Consider a phenylalanine on a β-strand, its ring available to an approaching helix, with charged and polar residues nearby. It belongs to our target, a DUF5666 domain-containing protein from Streptomyces.

Here is the target: MSFFSRNTVRSIAVGGALLAAMGATAAYAGGSTSTELDNGRLYFEAHNGRDIGQSSSKFFTGIKYTKTGGGAVTAQLQLHTENIVLKGKVRTVKKGQSIKAGWSSPVSDAPDCKAVGVMRANGEWYETPWGHHLC

And here is the 94-residue minibinder we started from: QRREREQQLALNFANKDEELAREVAALFVRALREAGYSEEDIEAFRRARSSEELREALRAFHEKHGEDAAQDLLVSAFFENPKIMIQFMSAVQQ

This is the structural model for those sequences.
């Protein structure tokens, strides 16, 4: 079992990190998802505007990484959709800090009505579970 | 008559907008305190009484603290209450 995520240089046990990721909150109704990593947690929140009586032509997303362990990393949060990838700024995050990104997007970015939060760090790629029903 | 109905509709809208503004301001205030911002920064949001006043407070915050800070604030509030924040963003028509 790994006590460390892929964004640590230790990489003691990938299988343990996978089990921790499975312990992450699976997709909520309404598009909340998260993935537990060895050194933090990656969160994704996604909603179509119709869910609150607003325009259905747009959906709204947020990505957050909260770092609870390990050394500082340089990371970039990204929104991935069928038609487009939106990239946040590259930011350094230390233990005890969070980095965040968010977008308002037309549904035409995601014809399959799905999106996912991604973090790129240390040459690695971390995903949340996908958000659904975004159209 | 028609004038009275229009006045009642305008009052109802203003009351709903002030209620929305109060809820959104609370989200911003919590996020700002958690992030360690000054009471002066926090008060700018607390005194807002409409979605438009909150939009102006956000603009001023963005000018003072930069785009990253403003986005962090908005995303923090969004994670805490996505539905209220979508409603707010729709009201201000960004």
């Amino acid at each position: 079992m790994s006590f460390f995520s892929r964004n640590t240089v230790r990489s003691i046990a990938v299988g343990g990190a996978l089990l921790a990721a499975m312990g992450a909150t699976a997709a909520y109704a309404g598009g909340s998802t998260s993935t537990e990593l060895d050194n933090g947690r990656l969160y994704f929140e996604a909603h179509n505007g119709r869910d609150i009586g607003q325009s259905s032509s747009k959906f709204f997303t947020g990505i957050k990484y909260t770092k609870t362990g390990g050394g500082a990393v340089t990371a970039q949060l990204q929104l991935h959709t069928e038609n487009i990838v939106l990239k946040g700024k590259v930011r350094t995050v230390k233990k005890g800090q969070s980095i965040k990104a968010g977008w308002s997007s037309p549904v035409s970015d995601a014809p399959d009505c799905k999106a996912v939060g991604v973090m790129r760090a240390n040459g690695e790629w971390y995903e949340t579970p996908w958000g659904h029903h975004l159209c | 008559q028609r004038r009275e109905r229009e006045q009642q509709l305008a009052l109802n809208f203003a009351n709903k907008d002030e209620e929305l503004a109060r809820e959104v301001a609370a989200l911003f205030v919590r996020a700002l305190r958690e992030a360690g911002y000054s009471e002066e920064d926090i008060e700018a949001f607390r005194r807002a009484r409409s979605s438009e006043e909150l939009r102006e407070a956000l603009r001023a915050f963005h000018e003072k603290h930069g785009e990253d800070a403003a986005q962090d604030l908005l995303v923090s509030a969004f994670f805490e209450n996505p539905k209220i924040m979508i409603q707010f963003m729709s009201a201000v028509q960004q």

That ring was the target's Phe60. The binder's fourth helix lay across the target's strands, and its fifth ran past Phe60 toward Ile52. Every structure and every verdict on binding here came from computation, and none from measurement. Each round made swaps in the binder and was compared with the parent sequence, the best design up to then.

## Round 1

For this binder, D68Q/Q71M/I86Q was predicted to hinder binding severely. The binder's Asp68 had formed a salt bridge with the target's Lys89, and its Ile86 had packed against the target's Ile52 and Phe60, while position 71 hardly made contact. The variant could not be placed reliably. Losing a charge pair or putting an amide against a hydrophobic patch could each explain that.

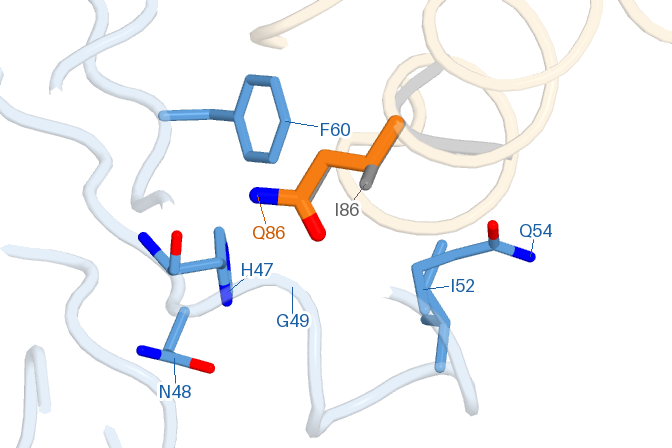
I86Q overlaid on the parent's pose near target Ile52 and Phe60, with the old side chain gray, the new one orange and target residues blue. Here and below, any dashes link polar atoms that lie close in one sampled model; a bond that most other predictions lack is treated as absent in the text.

## Round 2

With H62M/V92I/Q93E, predicted affinity held steady. Positions 62 and 92 had no lasting contact before or after. In the fifth helix, Glu93 gained a salt bridge to the target's Lys58, but the set brought no net benefit and we kept the parent.

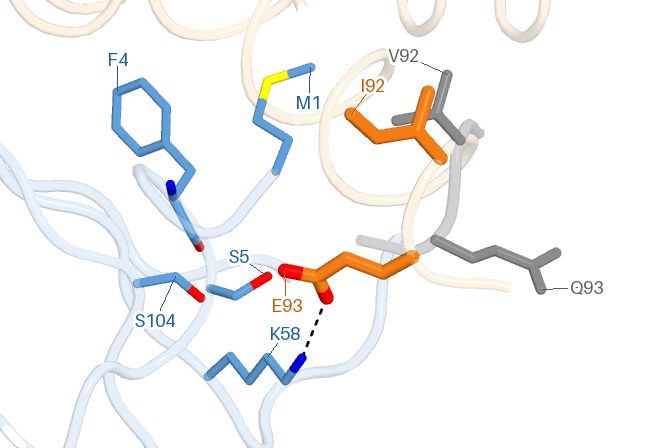
Q93E and V92I with target Phe4, Lys58 and Ser104.

## Round 3

S76Q/F79I/S90Q greatly weakened predicted binding. The binder's Ser76 and Ser90 had hydrogen-bonded to the target's Lys100 and Gln54, and its Phe79 had spread over Tyr43 to Glu45 and Gly62 to Lys64 on the strands. No dependable complex emerged. Isoleucine may cover that surface less well than a ring, though both hydrogen bonds were also at stake.

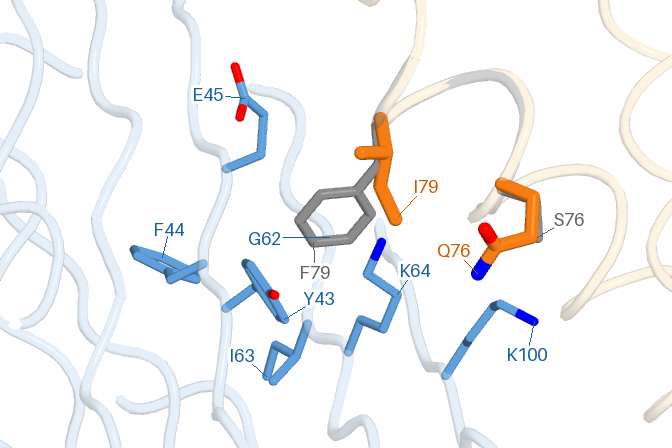
F79I and S76Q overlaid on the parent's pose near target Tyr43, Lys64 and Lys100.

## Round 4

Following F78W/I86V/Q87M, computed affinity decreased relative to the parent sequence. In the fourth helix, Trp78 kept phenylalanine's contacts with the target's Glu45 and Phe60 to Gly62, and added His47. Val86 still met the target's Ile52 and Phe60 and reached Gln54, while position 87 stayed marginal. The binder's Pro82 lost its packing on Glu45, but the contacts did not clearly explain the decline.

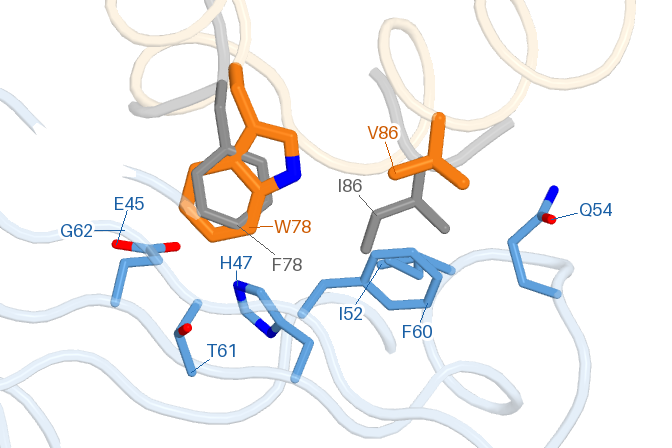
F78W and I86V with target Glu45, His47, Ile52 and Phe60.

## Round 5

V75L was binding-neutral in the prediction. Leucine rested on the target's Lys100 and Ala101 as valine had, so either aliphatic side chain seemed to serve. Nearby salt bridges reshuffled: the binder's Asp72 moved from the target's Arg91 to Lys100, and its Asp68 picked up Arg91. Valine stayed.

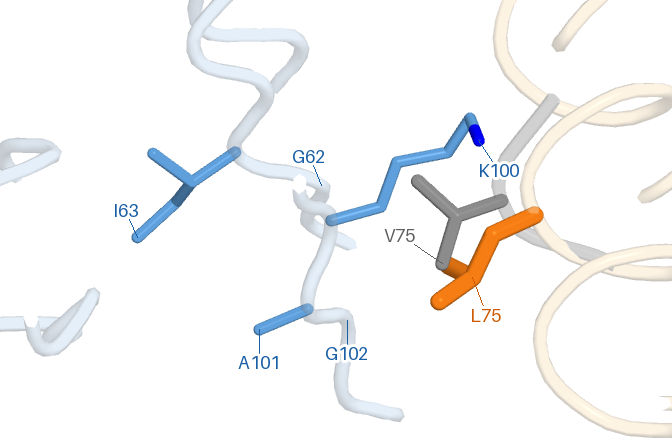
V75L with target Lys100, Ala101 and Gly102.

## Round 6

When the binder carried F78W alone, its expected affinity fell sharply. Phe78 had lain against the target's Glu45, Phe60, Thr61 and Gly62, and the tryptophan variant found no convincing position. Since round 4 had fared less badly, the larger ring's fit may have depended on its neighbours.

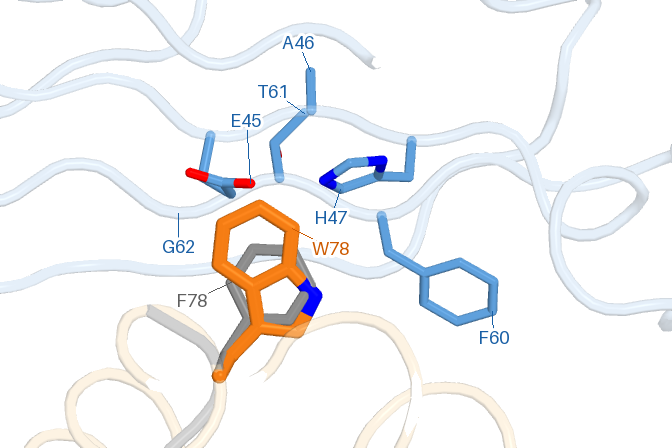
F78W overlaid on the parent's pose near target Glu45, His47 and Phe60.

## Round 7

E67R/S76N/S90A weakened modelled binding by a wide margin, leaving the pose uncertain. The binder's Glu67 had no stable partner, but its serines had hydrogen-bonded to the target's Lys100 and Gln54. Alanine has no hydroxyl to offer, and asparagine places its polar atoms differently. As in round 3, both serines changed together, so neither could be singled out.

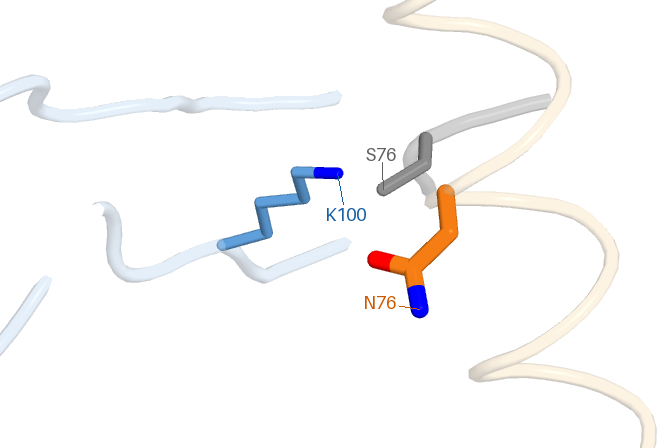
S76N beside target Lys100.

## Round 8

Predicted affinity dropped steeply after F78Y/F79Y/P82A. Both binder phenylalanines had packed on the target's strands, and Pro82, at the start of the fifth helix, had touched the target's Glu45 and His47. There was no trustworthy structure to inspect. The added hydroxyls may have been hard to accommodate, or losing proline may have altered the turn between helices.

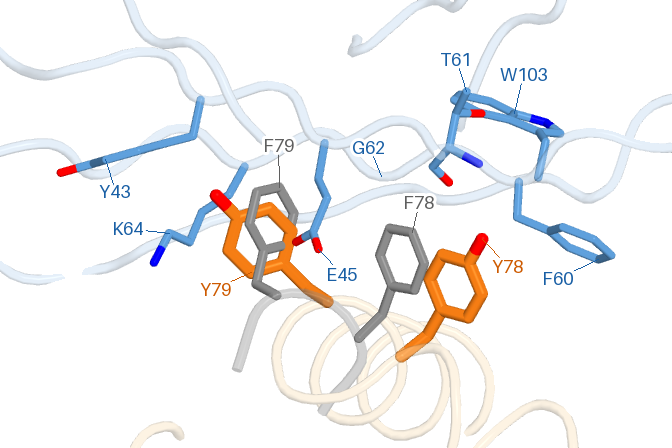
F79Y and F78Y with target Tyr43, Glu45, Phe60 and Lys64.

## Round 9

R59H/K83L/M89L/Q93E was predicted to help binding, and it became the parent sequence. Lys83 had packed on the target's Ile52, and leucine added His47. Met89 had only grazed the target's Phe60, whereas leucine packed on both Phe60 and Phe4. Glu93 again paired with the target's Lys58, and His59, in the third helix, brushed Met1.

Elsewhere, the binder's Leu74 met the target's Phe3 and its Gln87 met Ile52, while Ser90 lost its hydrogen bond. Because the set containing Glu93 in round 2 had been neutral, broader hydrophobic packing was a plausible source of the gain, though neither leucine was tested alone.

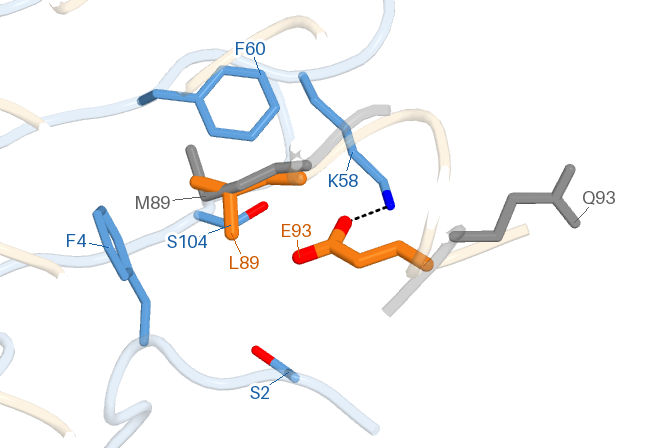
M89L and Q93E with target Phe4, Lys58 and Phe60.

## Round 10

With S90I, expected affinity rose, and the swap was carried forward. The binder's Ser90 had been merely resting against the target's Gln54. Isoleucine kept that contact and reached Phe60. This lone swap suggested that a branched hydrocarbon beside the target's ring was worth more than a serine without its hydrogen bond.

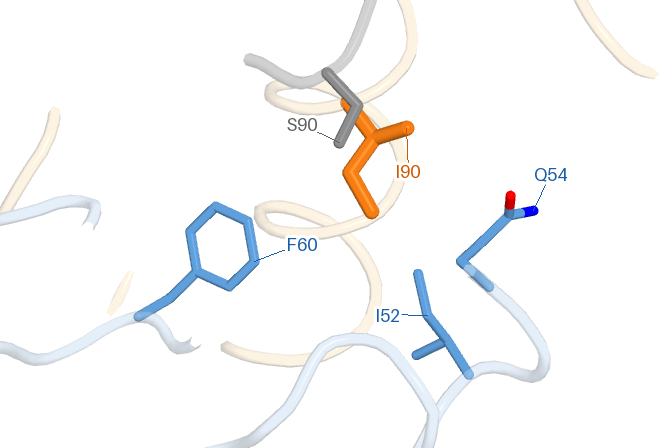
S90I with target Ile52, Gln54 and Phe60.

## Round 11

F78K drastically weakened predicted binding, and no credible pose remained. Lysine might have seemed a natural partner for the target's Glu45, but the binder's Phe78 had also covered the target's Phe60 to Gly62. A flexible, charged chain probably could not replace that flat packing surface.

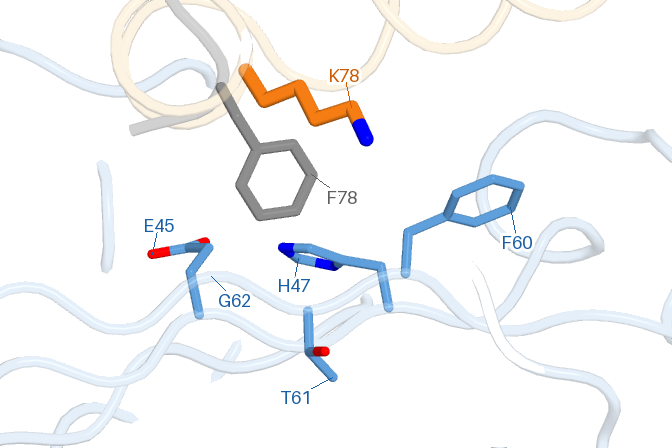
F78K overlaid on the parent's pose near target Glu45, Phe60 and Gly62.

## Round 12

Computed affinity increased following Q7G/F78W/I86V, giving us a new parent sequence. The pose shifted. Trp78 hydrogen-bonded to the backbone of the target's Glu45, which phenylalanine's ring cannot do, and traded Gly62 for His47. Val86 kept isoleucine's contacts with the target's His47, Ile52 and Phe60. Position 7, in the first helix, stayed out of contact, and the binder's Ile90 let go of Gln54.

Tryptophan had fared badly in rounds 4 and 6, the former also with Val86. Perhaps the remodelled fifth helix now let the ring settle differently, but the three swaps could not be credited separately.

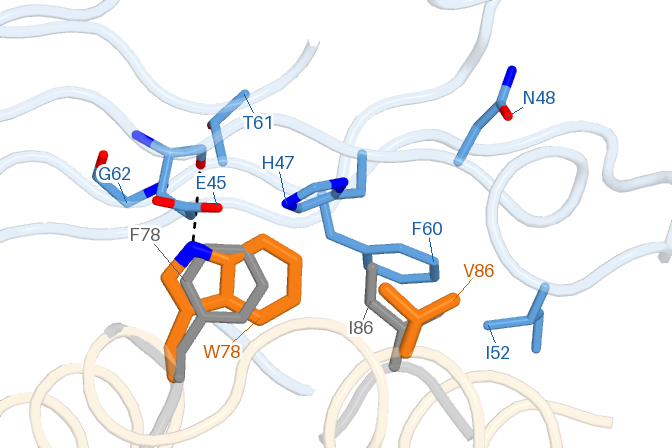
F78W and I86V with target Glu45, His47, Ile52 and Phe60.

## Round 13

For this binder, F88I/L89F/I90F/E93D was a major hindrance to predicted binding, with no reliable placement. Position 88 had no regular contact, but the binder's Leu89 and Ile90 had both touched the target's Phe60, and Glu93 had engaged Lys58 and Ser104. Two new rings may have crowded Phe60, and the shorter aspartate may have fallen short of its partners.

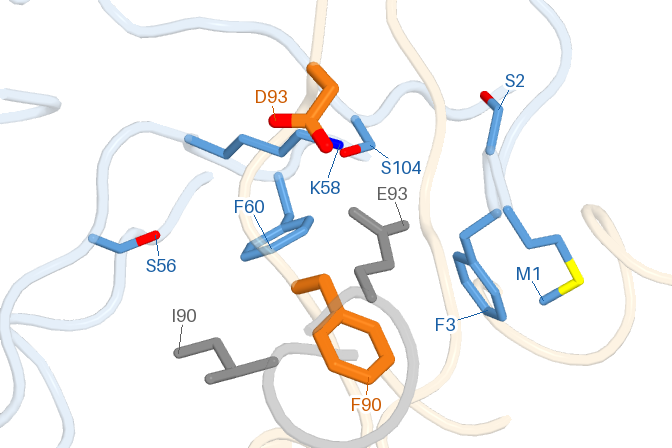
E93D and I90F overlaid on the parent's pose near target Lys58, Phe60 and Ser104.

## Round 14

Given W78Y/V86M/F88V, the binder's predicted affinity fell. Tyr78 hydrogen-bonded to the target's backbone at Glu45 and Phe60 and traded His47 for Gly62. Met86 kept valine's partners, and position 88 stayed clear. But the pose moved, bringing the binder's Arg3 and Glu4 against the target's Ile84, Val85 and Lys87. Its fifth helix lost the packing of Leu89 on Phe4 and Ile90 on Phe60, plus the Glu93 salt bridge. Those losses apparently outweighed the gains.

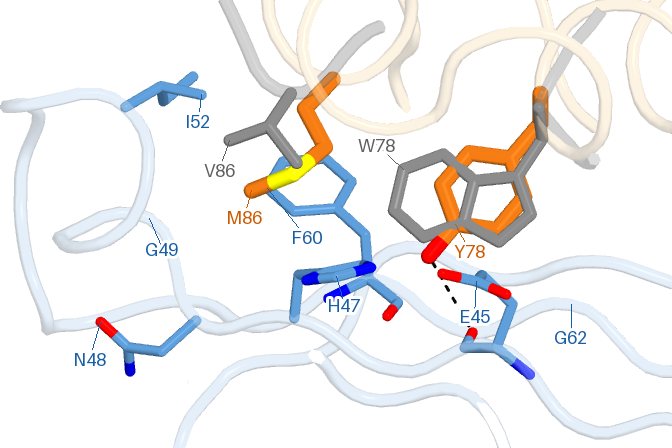
W78Y and V86M with target Glu45, His47, Ile52 and Phe60.

## Round 15

R55K left modelled binding essentially unchanged, although the pose shifted. In the third helix, arginine had only skimmed the target's Met1, and lysine made no persistent contact. Little seemed to depend on that touch, and the parent stood.

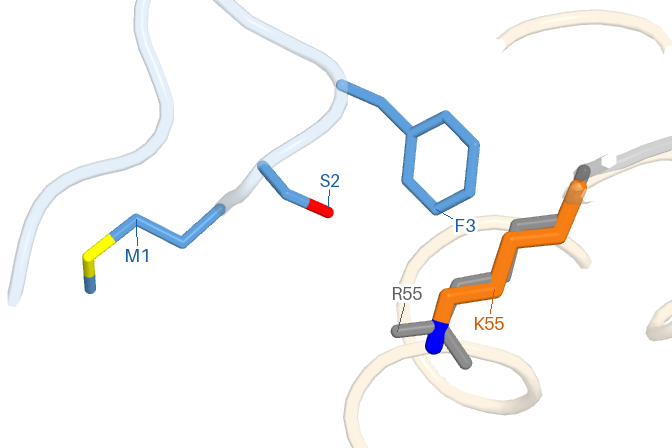
R55K near target Met1, Ser2 and Phe3.

## Round 16

Against the parent sequence, expected affinity decreased steeply with D68E/L83N/L89I. Glu68 formed its salt bridge with the target's Arg91 instead of Lys89. Asn83 kept the target's Ile52 but lost His47, and Ile89 kept Phe60 but lost Phe4. Both leucine contacts to those outer rings, gained in round 9, had gone, which supported their importance, though the moved salt bridge might also have mattered.

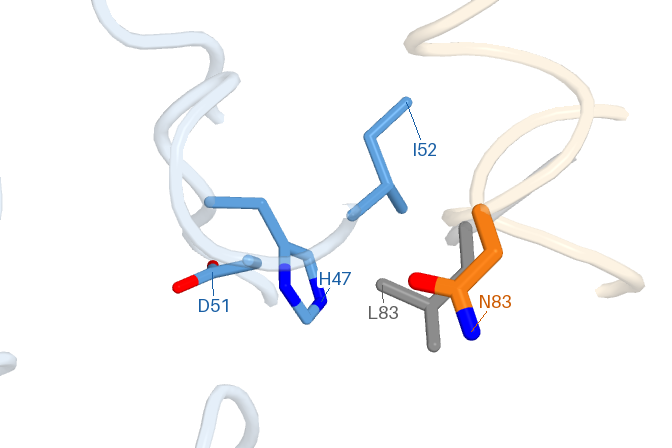
L83N with target His47, Asp51 and Ile52.

## Round 17

D72E/P82N/M85I/I90Q was predicted to hinder binding badly, and the complex was too uncertain to read. The binder's Asp72 had paired with the target's Arg91, and Met85 had no settled contact. Pro82 had packed on the target's Glu45 and His47, and Ile90 on Phe60. Replacing those last two with polar amides plausibly undermined the fifth helix's packing.

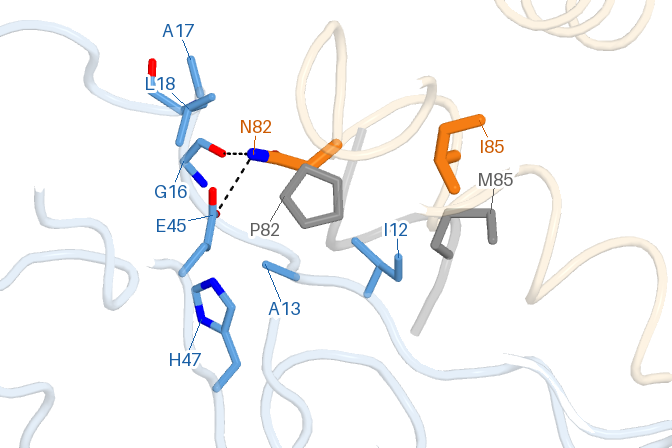
P82N and M85I with target Glu45, His47 and the stretch around Ala17.

## Round 18

With L74K/S76V/F88I/E93I, computed affinity plunged and no pose was convincing. Position 88 had been out of contact, but the other swaps each reversed the local chemistry. Lysine put a charge where the binder's Leu74 had met the target's Phe3. Valine and isoleucine removed the polar groups that had engaged the target's Lys100, Lys58 and Ser104. Any of these could have contributed.

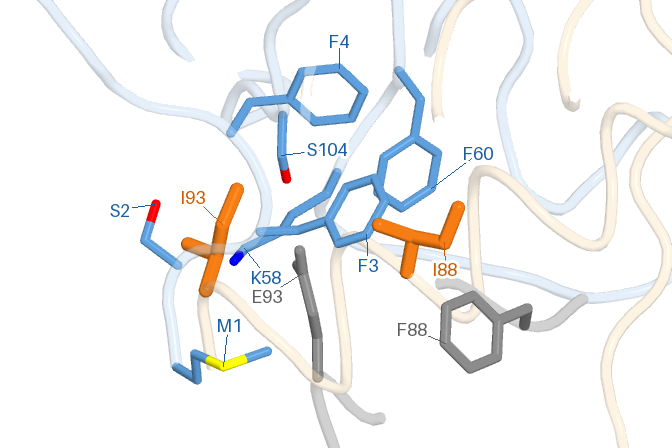
E93I and F88I overlaid on the parent's pose near target Phe4, Lys58 and Ser104.

## Round 19

D72W/W78V/P82R/F88V severely weakened predicted binding, again without a dependable pose. Trp72 could not replace aspartate's salt bridge to the target's Arg91. Val78 lacked both the ring and the donor for the target's Glu45 backbone, and Arg82 brought bulk where proline had met Glu45 and His47. Position 88 had made no contact, so the damage probably lay among the others.

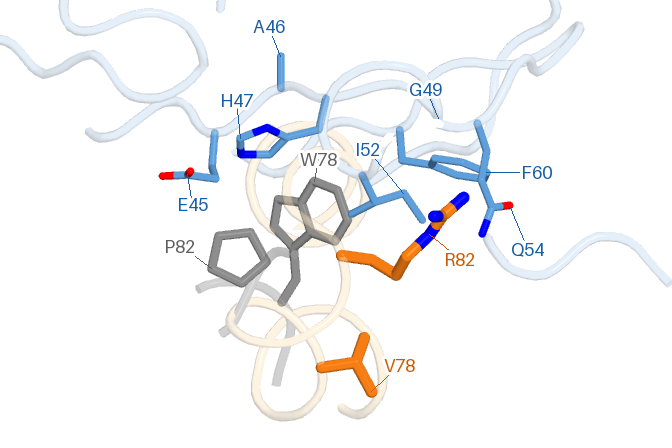
W78V and P82R overlaid on the parent's pose near target Glu45, His47 and Phe60.

## What the target wanted

The best design was the one from round 12: QRREREGQLALNFANKDEELAREVAALFVRALREAGYSEEDIEAFRRARSSEELREALHAFHEKHGEDAAQDLLVSAWFENPLIMVQFLIAVEQ

It carried Q7G/R59H/F78W/K83L/I86V/M89L/S90I/Q93E, had a confidently modelled interface, and was predicted to bind far better than the starting design.

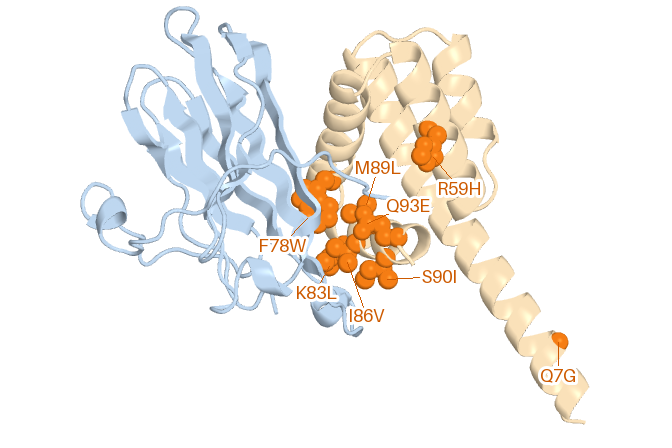
The whole final complex, with the target pale blue, the binder pale orange and side chains that differ from the start as orange spheres.

The predictions favored aromatic rings at binder positions 78 and 79, lying on the target's strands. Phenylalanine remained at 79, while tryptophan at 78 succeeded only in the company of other swaps. They also favored a compact proline at 82 and aliphatic side chains at 83, 86, 89 and 90, covering the target's His47, Ile52, Phe60 and Phe4. Ile90 had the cleanest evidence. Leu74 covered the target's Phe3, and position 75 accepted valine or leucine.

Around that core, the favored design matched the target's positive charges, with Asp68 on Lys89, Asp72 on Arg91, Glu93 on Lys58 and a small polar Ser76 on Lys100, though none was tested alone. The predictions argued against lysine at 78 and, less directly, against amides or charges in the hydrophobic core, crowding Phe60 with extra rings, and stripping the polar rim.